Q: What is the target, and where does the binder sit on it?

A: It is a bacterial protein containing an NTF2 fold immunity domain. A 63-residue minibinder pairs its first strand with a target strand and reaches the neighboring helices and loops. All structures and binding effects here are computed, so experiments might show something different.

Q: The target sequence is: MSSTEQALKVLKLFLTEMKKWEDYWFEFRCANLGVNLNYRKELKQEIDAIYEKYVTVRERKLGKQVALSTQYPSTFTPDGEIISCELSANNKKIVIEVHKKFDTGVVYEYRYTLIFKNKEWRVDKREVLEYDGRWCKSSL

The starting binder is: MSKEAFELLPKLVVSLGINERNGRPVAEFLLKPGVDPEKVRQKIKELPEEYRRAIPVFYHLNQ

Here is the predicted structure of the unmutated complex.
Amino acid sequence: MSSTEQALKVLKLFLTEMKKWEDYWFEFRCANLGVNLNYRKELKQEIDAIYEKYVTVRERKLGKQVALSTQYPSTFTPDGEIISCELSANNKKIVIEVHKKFDTGVVYEYRYTLIFKNKEWRVDKREVLEYDGRWCKSSL
Amino acid sequence: MSKEAFELLPKLVVSLGINERNGRPVAEFLLKPGVDPEKVRQKIKELPEEYRRAIPVFYHLNQ
């Protein structure tokens, strides 16, 4: 399996687990609005486990792991179209561009940066293309 | 509530978020550009009560 194929596999697994987490807890919250069921620990533990497996370790001030928000539809889309993969010359960094058209007609153009370290690929950041043509941070 | 409530507003809303703030449920509506939040609030009043138990907050999609 090539370095690019390995990185794509990690990205797809990460997106799949994030989408499952977000879809499940969105539905759970919708079904239990206003009920104090003390589920927040389980929700947090599950996303922490996803990040521990697939995401680079660093302090993050924003993103799903911090905010614990869930939305529908999820923006973590394992079924998105892979547009490009740009592997660095030293094979330690890859940028993967993914496009997803949602049923609302909105198209998101995402760019994921993965880092190879300690014999594994990890997702480091996500960016989204804004209307003005700039790539802006879209927190994990 | 859930994706069914979202699907009732398909021309106005990009996404629906659910979170909790101080133990109170919050529904975060990301609106399509140019959509008046008050129009969405009126549409929400027309939904069954179970879809309206969270406090609505409105944001616009950039540009």
């Amino acid at each position: 399996m090539s370095s690019t194929e390995q990185a794509l596999k990690v990205l797809k697994l990460f997106l799949t687990e994030m989408k499952k987490w977000e879809d499940y807890w969105f539905e759970f919250r919708c079904a239990n609005l206003g009920v104090n069921l003390n589920y927040r620990k389980e929700l947090k533990q599950e996303i922490d486990a996803i990040y521990e497996k697939y995401v680079t370790v660093r302090e993050r001030k924003l993103g799903k792991q911090v905010a614990l928000s869930t939305q529908y539809p999820s923006t973590f889309t394992p079924d998105g179209e892979i547009i490009s993969c740009e592997l660095s010359a030293n094979n330690k960094k890859i940028v993967i561009e993914v496009h997803k058209k949602f049923d609302t007609g909105v198209v998101y153009e995402y760019r994921y940066t993965l880092i190879f370290k300690n014999k594994e690929w990890r997702v480091d950041k996500r960016e989204v293309l804004e209307y003005d043509g700039r790539w802006c941070k879209s927190s994990l | 509530m859930s994706k069914e409530a979202f699907e009732l507003l398909p021309k106005l809303v990009v996404s629906l978020g659910i979170n909790e703030r101080n133990g109170r449920p919050v529904a975060e509506f990301l609106l399509k550009p140019g959509v008046d939040p008050e129009k969405v609030r009126q549409k929400i009043k027309e939904l069954p009560e179970e879809y309206r138990r969270a406090i609505p907050v409105f944001y616009h999609l950039n540009q």

What happens when the binder takes the substitutions L16M+E20M?

A: Predicted binding is reduced. Both lie in the first strand. M16 keeps leucine's contact with target F26 and its backbone hydrogen bond to target Y72. M20 loses glutamate's hydrogen bond to target Y39, and binder N19 loses one to the backbone of target A67. Position 20 seems the likelier cause, though the pair cannot settle it.

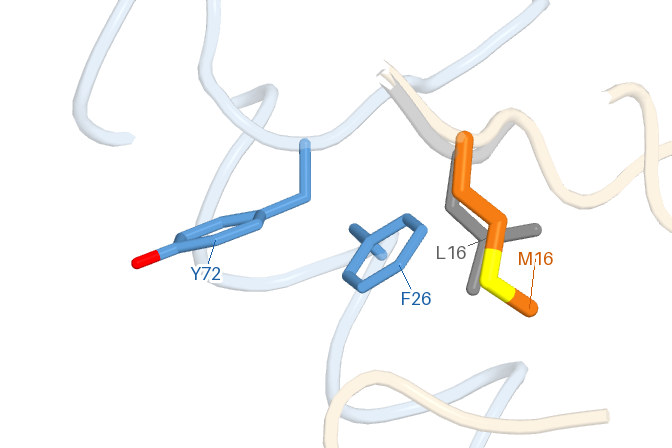
L16M is shown near target F26 and Y72, with the old side chain gray, the new one orange and target residues blue. Here and below, any dashes link polar atoms that lie close in one sampled model; only those that persist from model to model count as bonds in the text.

Q: What about P10K+L16I?

A: This mutant improves predicted binding and becomes the working design. K10, in the first helix, grazes target T104, while I16 preserves leucine's contacts. Binder S2 gains contact with target F26 and a hydrogen bond to target E27. Neither substitution can be credited alone.

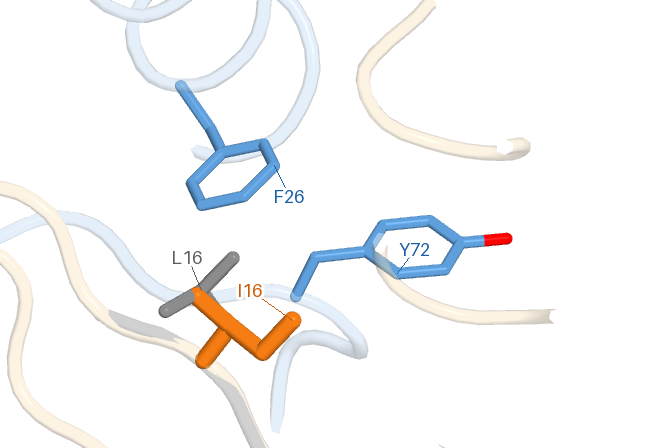
L16I is shown with target F26 and Y72.

Q: And I16E+N19G on that design?

A: Predicted binding is greatly reduced, and the binder has no reliable placement. Plausibly, a charge suits the spot beside target F26 poorly, while glycine loosens the strand and removes the side chain resting against target S69.

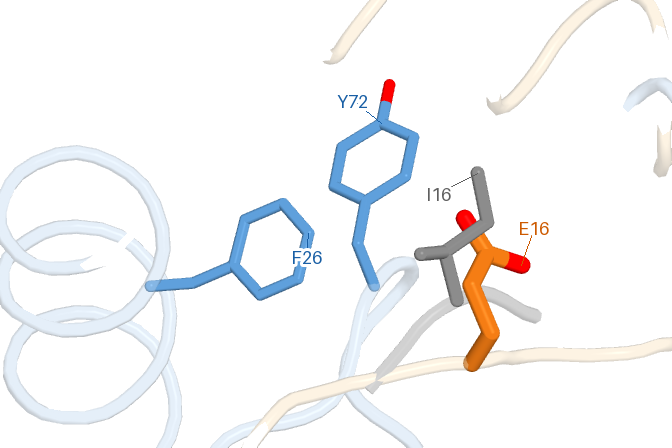
I16E is shown with target F26 and Y72.

Q: How does F6H+A54F fare?

A: It reduces predicted binding. F6, in the first helix, lies against target Y72, P73 and T104, whereas the smaller, more polar histidine only brushes Y72. Loop position 54 meets target L33 either way, which suggests the loss comes from position 6.

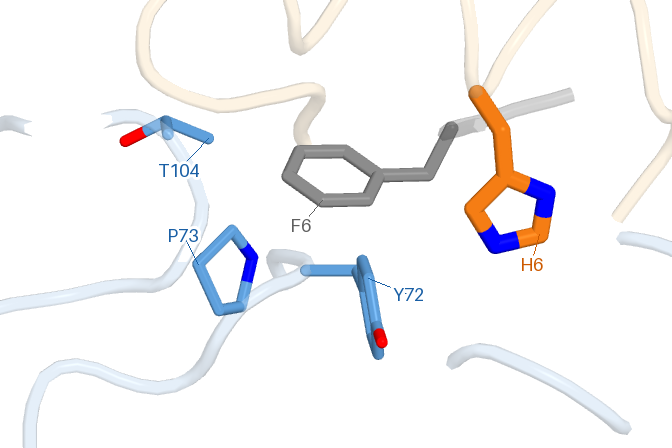
F6H is shown with target Y72, P73 and T104.

Q: What does K11D do?

A: Predicted binding is improved, so D11 joins the working design. Neither residue at this loop position keeps contact with the target. Elsewhere, binder N19 gains hydrogen bonds to target R29 and R40, and binder E20 gains a salt bridge to R29. The effect looks indirect, perhaps through overall charge or loop shape.

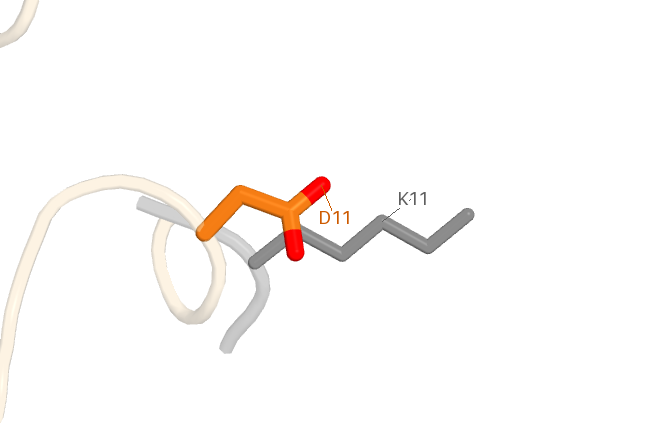
K11D is shown, with no target residue close enough to draw.

Q: What about S15F, in the first strand?

A: Predicted binding is sharply reduced. Serine only skims target Q71, Y72 and P73. Phenylalanine settles against Q71, but binder N19 loses its hydrogen bonds to target R29, R40 and A67. The ring may shift the strand, gaining a local contact at a cost farther along.

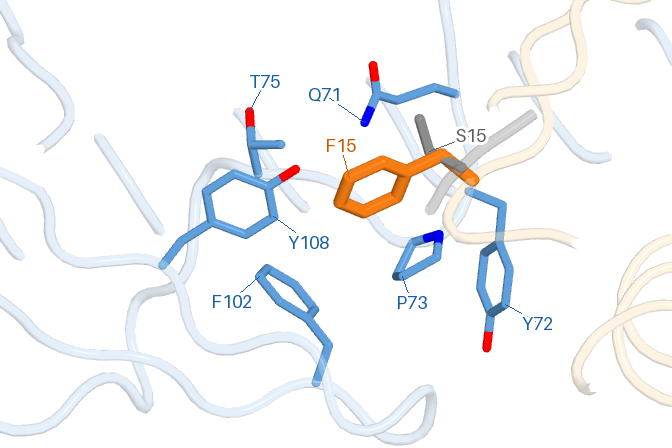
S15F is shown with target residues including Q71, Y72 and P73.

Q: And I18Y+P33A?

A: The pair greatly reduces predicted binding. In the first strand, Y18 still meets target F26, R29 and C30 and pairs with the backbone of target T70, though another hydrogen bond to T70 disappears. Loop position 33 has no lasting contact either way. The contacts hardly explain so large a drop.

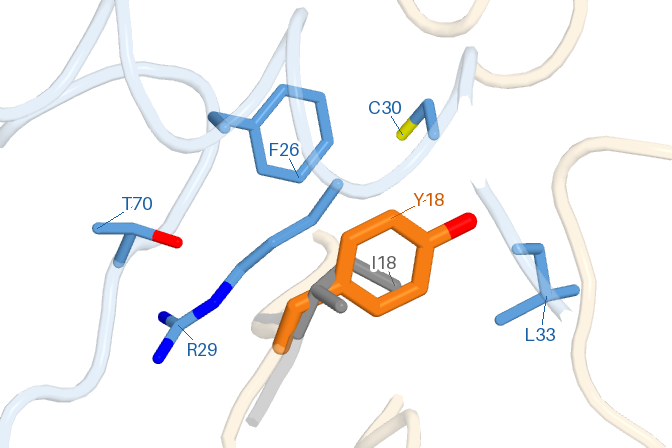
I18Y is shown with target F26, R29, C30, L33 and T70.

Q: What follows from E20A alone?

A: Predicted binding is greatly reduced. Glutamate forms salt bridges with target R29 and R40 and a hydrogen bond with target Y39. Alanine makes none of these, and binder N19 also lets go of the arginines. The carboxylate appears to organize this whole polar cluster.

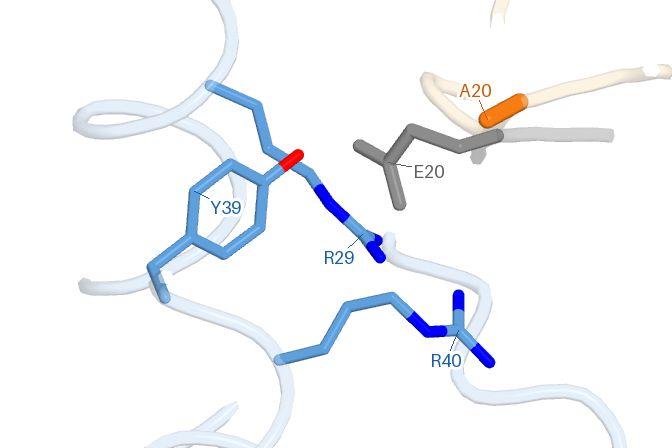
E20A is shown with target R29, Y39 and R40.

Q: How about S15R+L61R?

A: Predicted binding is essentially unchanged, and the working design stays. R15 hydrogen bonds to target Q71 and Y108. R61, in the binder's tail, adds a salt bridge to target E130 and contacts with target Y108, L129 and Y131. Binder N19 loses its bond to target R40, however, which may offset those gains.

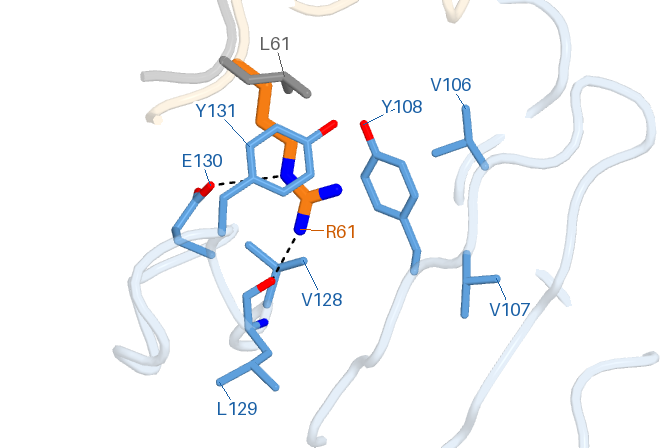
L61R is shown with target residues including Y108, L129, E130 and Y131.

Q: What does E20P do?

A: It reduces predicted binding. Proline rests against target R29 but cannot replace the salt bridges or the hydrogen bond to target Y39. Binder N19 trades its bonds to target R29, R40 and A67 for one to the backbone of target T70.

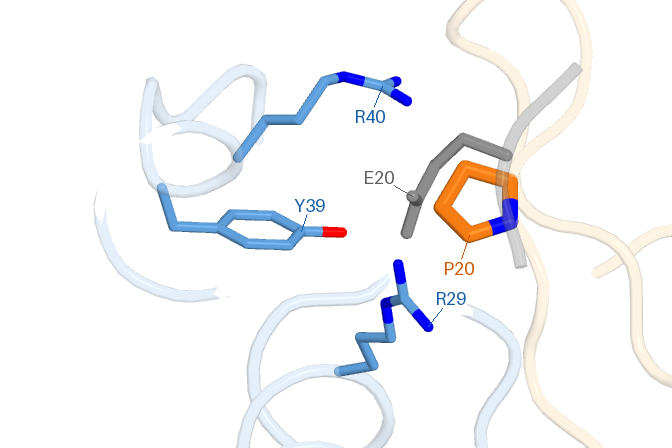
E20P is shown with target R29, Y39 and R40.

Q: And I16Y+E50V?

A: This mutant's predicted binding is much reduced. Y16 keeps the backbone bond to target Y72 and meets target F26, while loop position 50 still only grazes target L33. Binder N19 loses its arginine partners and binder E20 its bridge to target R29, possibly because the larger ring displaces the strand.

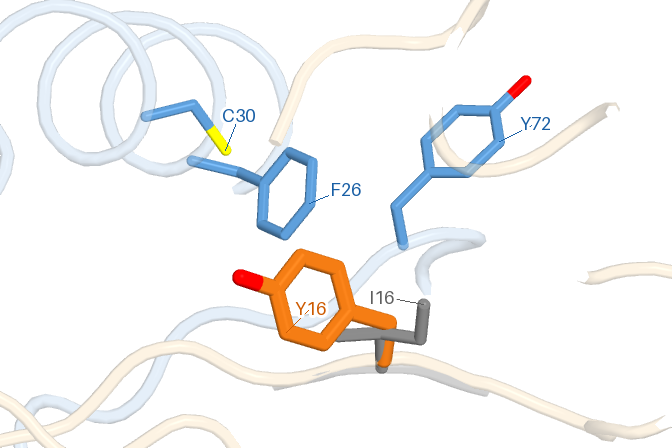
I16Y is shown with target F26, C30 and Y72.

Q: What about F6D+N19E?

A: Predicted binding is greatly reduced. D6 abandons the patch around target Y72 and P73. E19 stays against target S69 but loses asparagine's hydrogen bonds, and binder E20 loses its bridge to target R29. Adding an acid near arginines does not guarantee pairing, although either substitution could drive the loss.

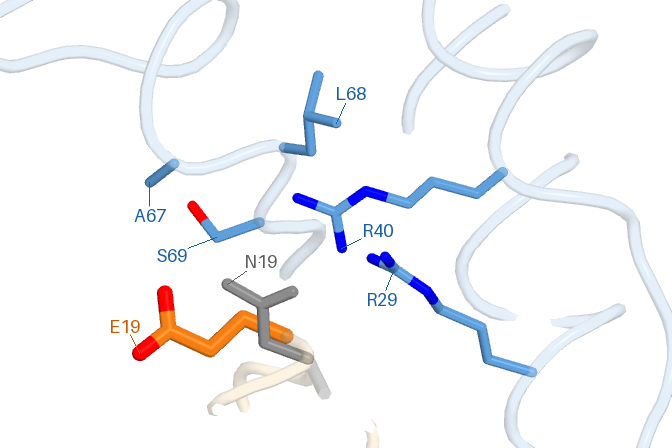
N19E is shown with target R29, R40, A67, L68 and S69.

Q: How does F29I+L61P fare?

A: Predicted binding is improved, and both substitutions enter the working design. P61 lies against target Y131, which leucine only brushed, and proline rings often suit aromatic faces. Binder position 29, in the second strand, stays off the target, while binder K3 gains a salt bridge to target E27. Each substitution's share is unknown.

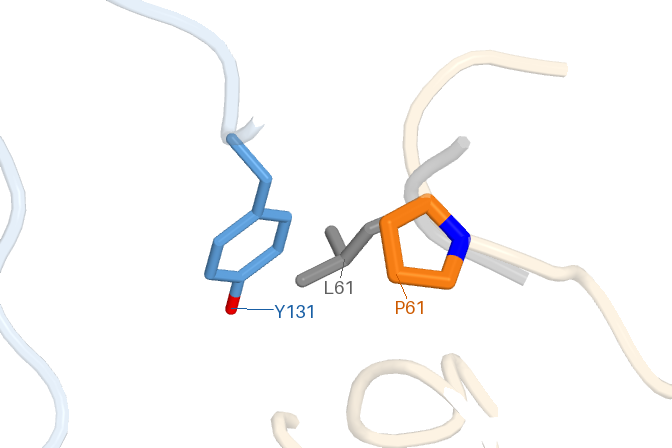
L61P is shown with target Y131.

Q: What happens with S15V+E28H?

A: Together they sharply reduce predicted binding. V15 fits against target Q71 and P73, but H28, in the second strand, loses glutamate's hydrogen bond to target S69. Binder K3's salt bridge and binder N19's bonds to the target arginines also go, apparently outweighing the added packing.

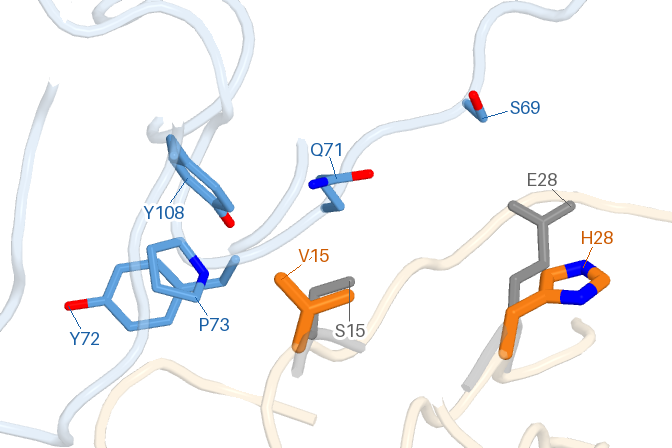
S15V+E28H is shown with target S69, Q71, Y72, P73 and Y108.

Q: And P33Y?

A: Predicted binding is greatly reduced, with no dependable bound arrangement. In the working design, this loop proline now touches target Y131. Tyrosine might crowd that spot or reshape the loop, but there are no trustworthy new contacts to judge by.

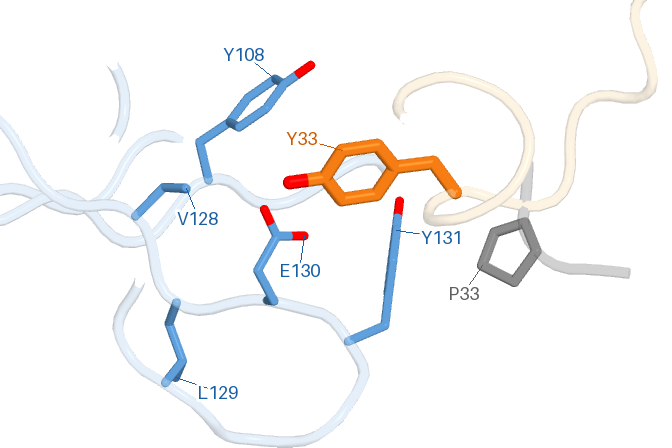
P33Y is laid onto the earlier design's pose, beside target Y108, V128, L129, E130 and Y131.

Q: What about E20R?

A: It strongly reduces predicted binding. A positive side chain replaces the partner of target R29 and R40, and merely skims target L33, V35 and Y39. Binder N19 again loses those arginines. Repulsion may add to the cost of removing the carboxylate.

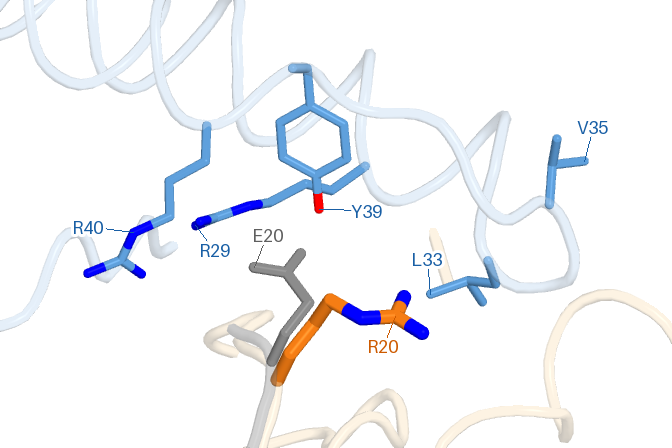
E20R is shown with target R29, L33, V35, Y39 and R40.

Q: How about K3F+E20W?

A: Predicted binding is much reduced. F3, in the first helix, keeps contact with target F26, E27 and Y72 but cannot form lysine's salt bridge. W20 leans on target R29 and L33 without glutamate's polar bonds. Aromatic packing seems a poor exchange for these charge pairs.

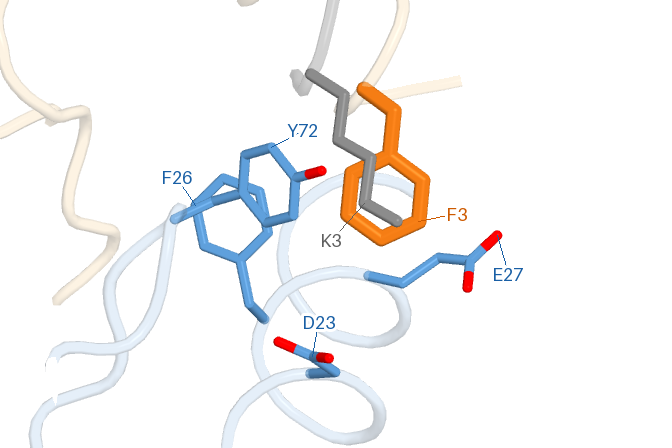
K3F is shown with target D23, F26, E27 and Y72.

Q: What does M1F+K3V do?

A: Predicted binding is reduced. The binder's first residue only brushes target C30 and L33 in either form. The short, neutral V3 retains target Y72 but loses target F26 and E27, making it the likelier cause.

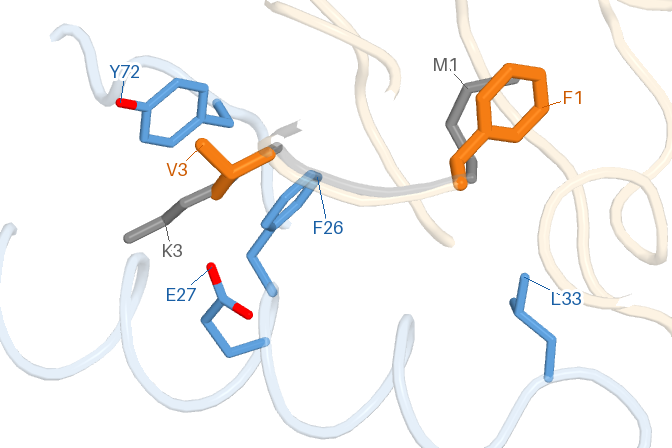
M1F+K3V is shown with target F26, E27, L33 and Y72.

Q: And E20F?

A: It greatly reduces predicted binding. Phenylalanine makes only glancing contact with target R29, L33 and Y39. The salt bridges vanish, along with binder N19's bonds to the target arginines and binder E28's bond to target S69.

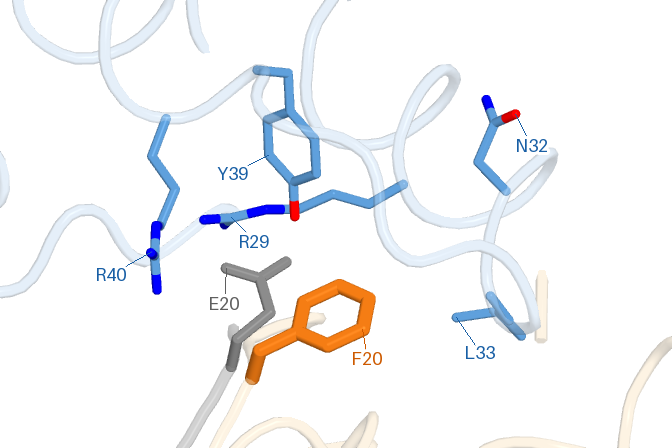
E20F is shown with target R29, N32, L33, Y39 and R40.

Q: Which design is best overall?

A: The one carrying P10K+K11D+L16I+F29I+L61P. Its predicted binding is greatly improved over the start, and its interface is modelled with confidence.

Its sequence is: MSKEAFELLKDLVVSIGINERNGRPVAEILLKPGVDPEKVRQKIKELPEEYRRAIPVFYHPNQ

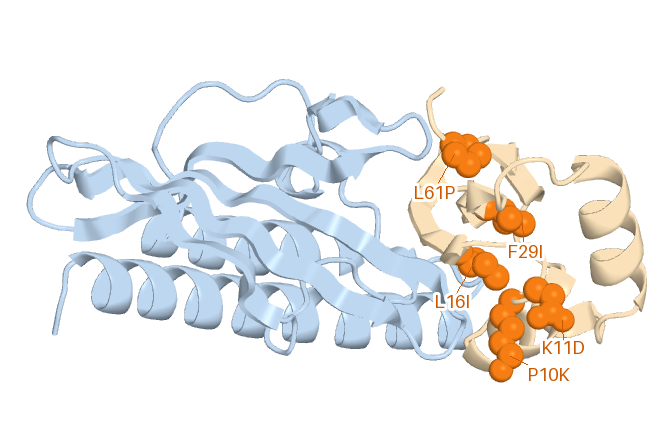
The final complex shows the target in pale blue and the binder in pale orange, with side chains that differ from the start as orange spheres.

Q: What does this target want from a binder?

A: The predictions favor a first strand whose backbone pairs with target Y72 and T70 through binder positions 16 and 18, with isoleucine at both. They especially favor binder N19 and E20 facing target R29 and R40. Every lone replacement of E20 reduces predicted binding, while binder D11 appears to support this cluster from a distance.

Around that core, they favor binder K3 against target E27, an aromatic binder F6 against target Y72 and P73, binder E28 bonded to target S69, and prolines at binder positions 33 and 61 beside target Y131, though most of that evidence comes from paired substitutions. They disfavor phenylalanine at binder position 15, tyrosine at 33 and, less certainly, tyrosine at 16 or 18, as well as extra contacts gained at the expense of the hydrogen bonds to the target's arginines.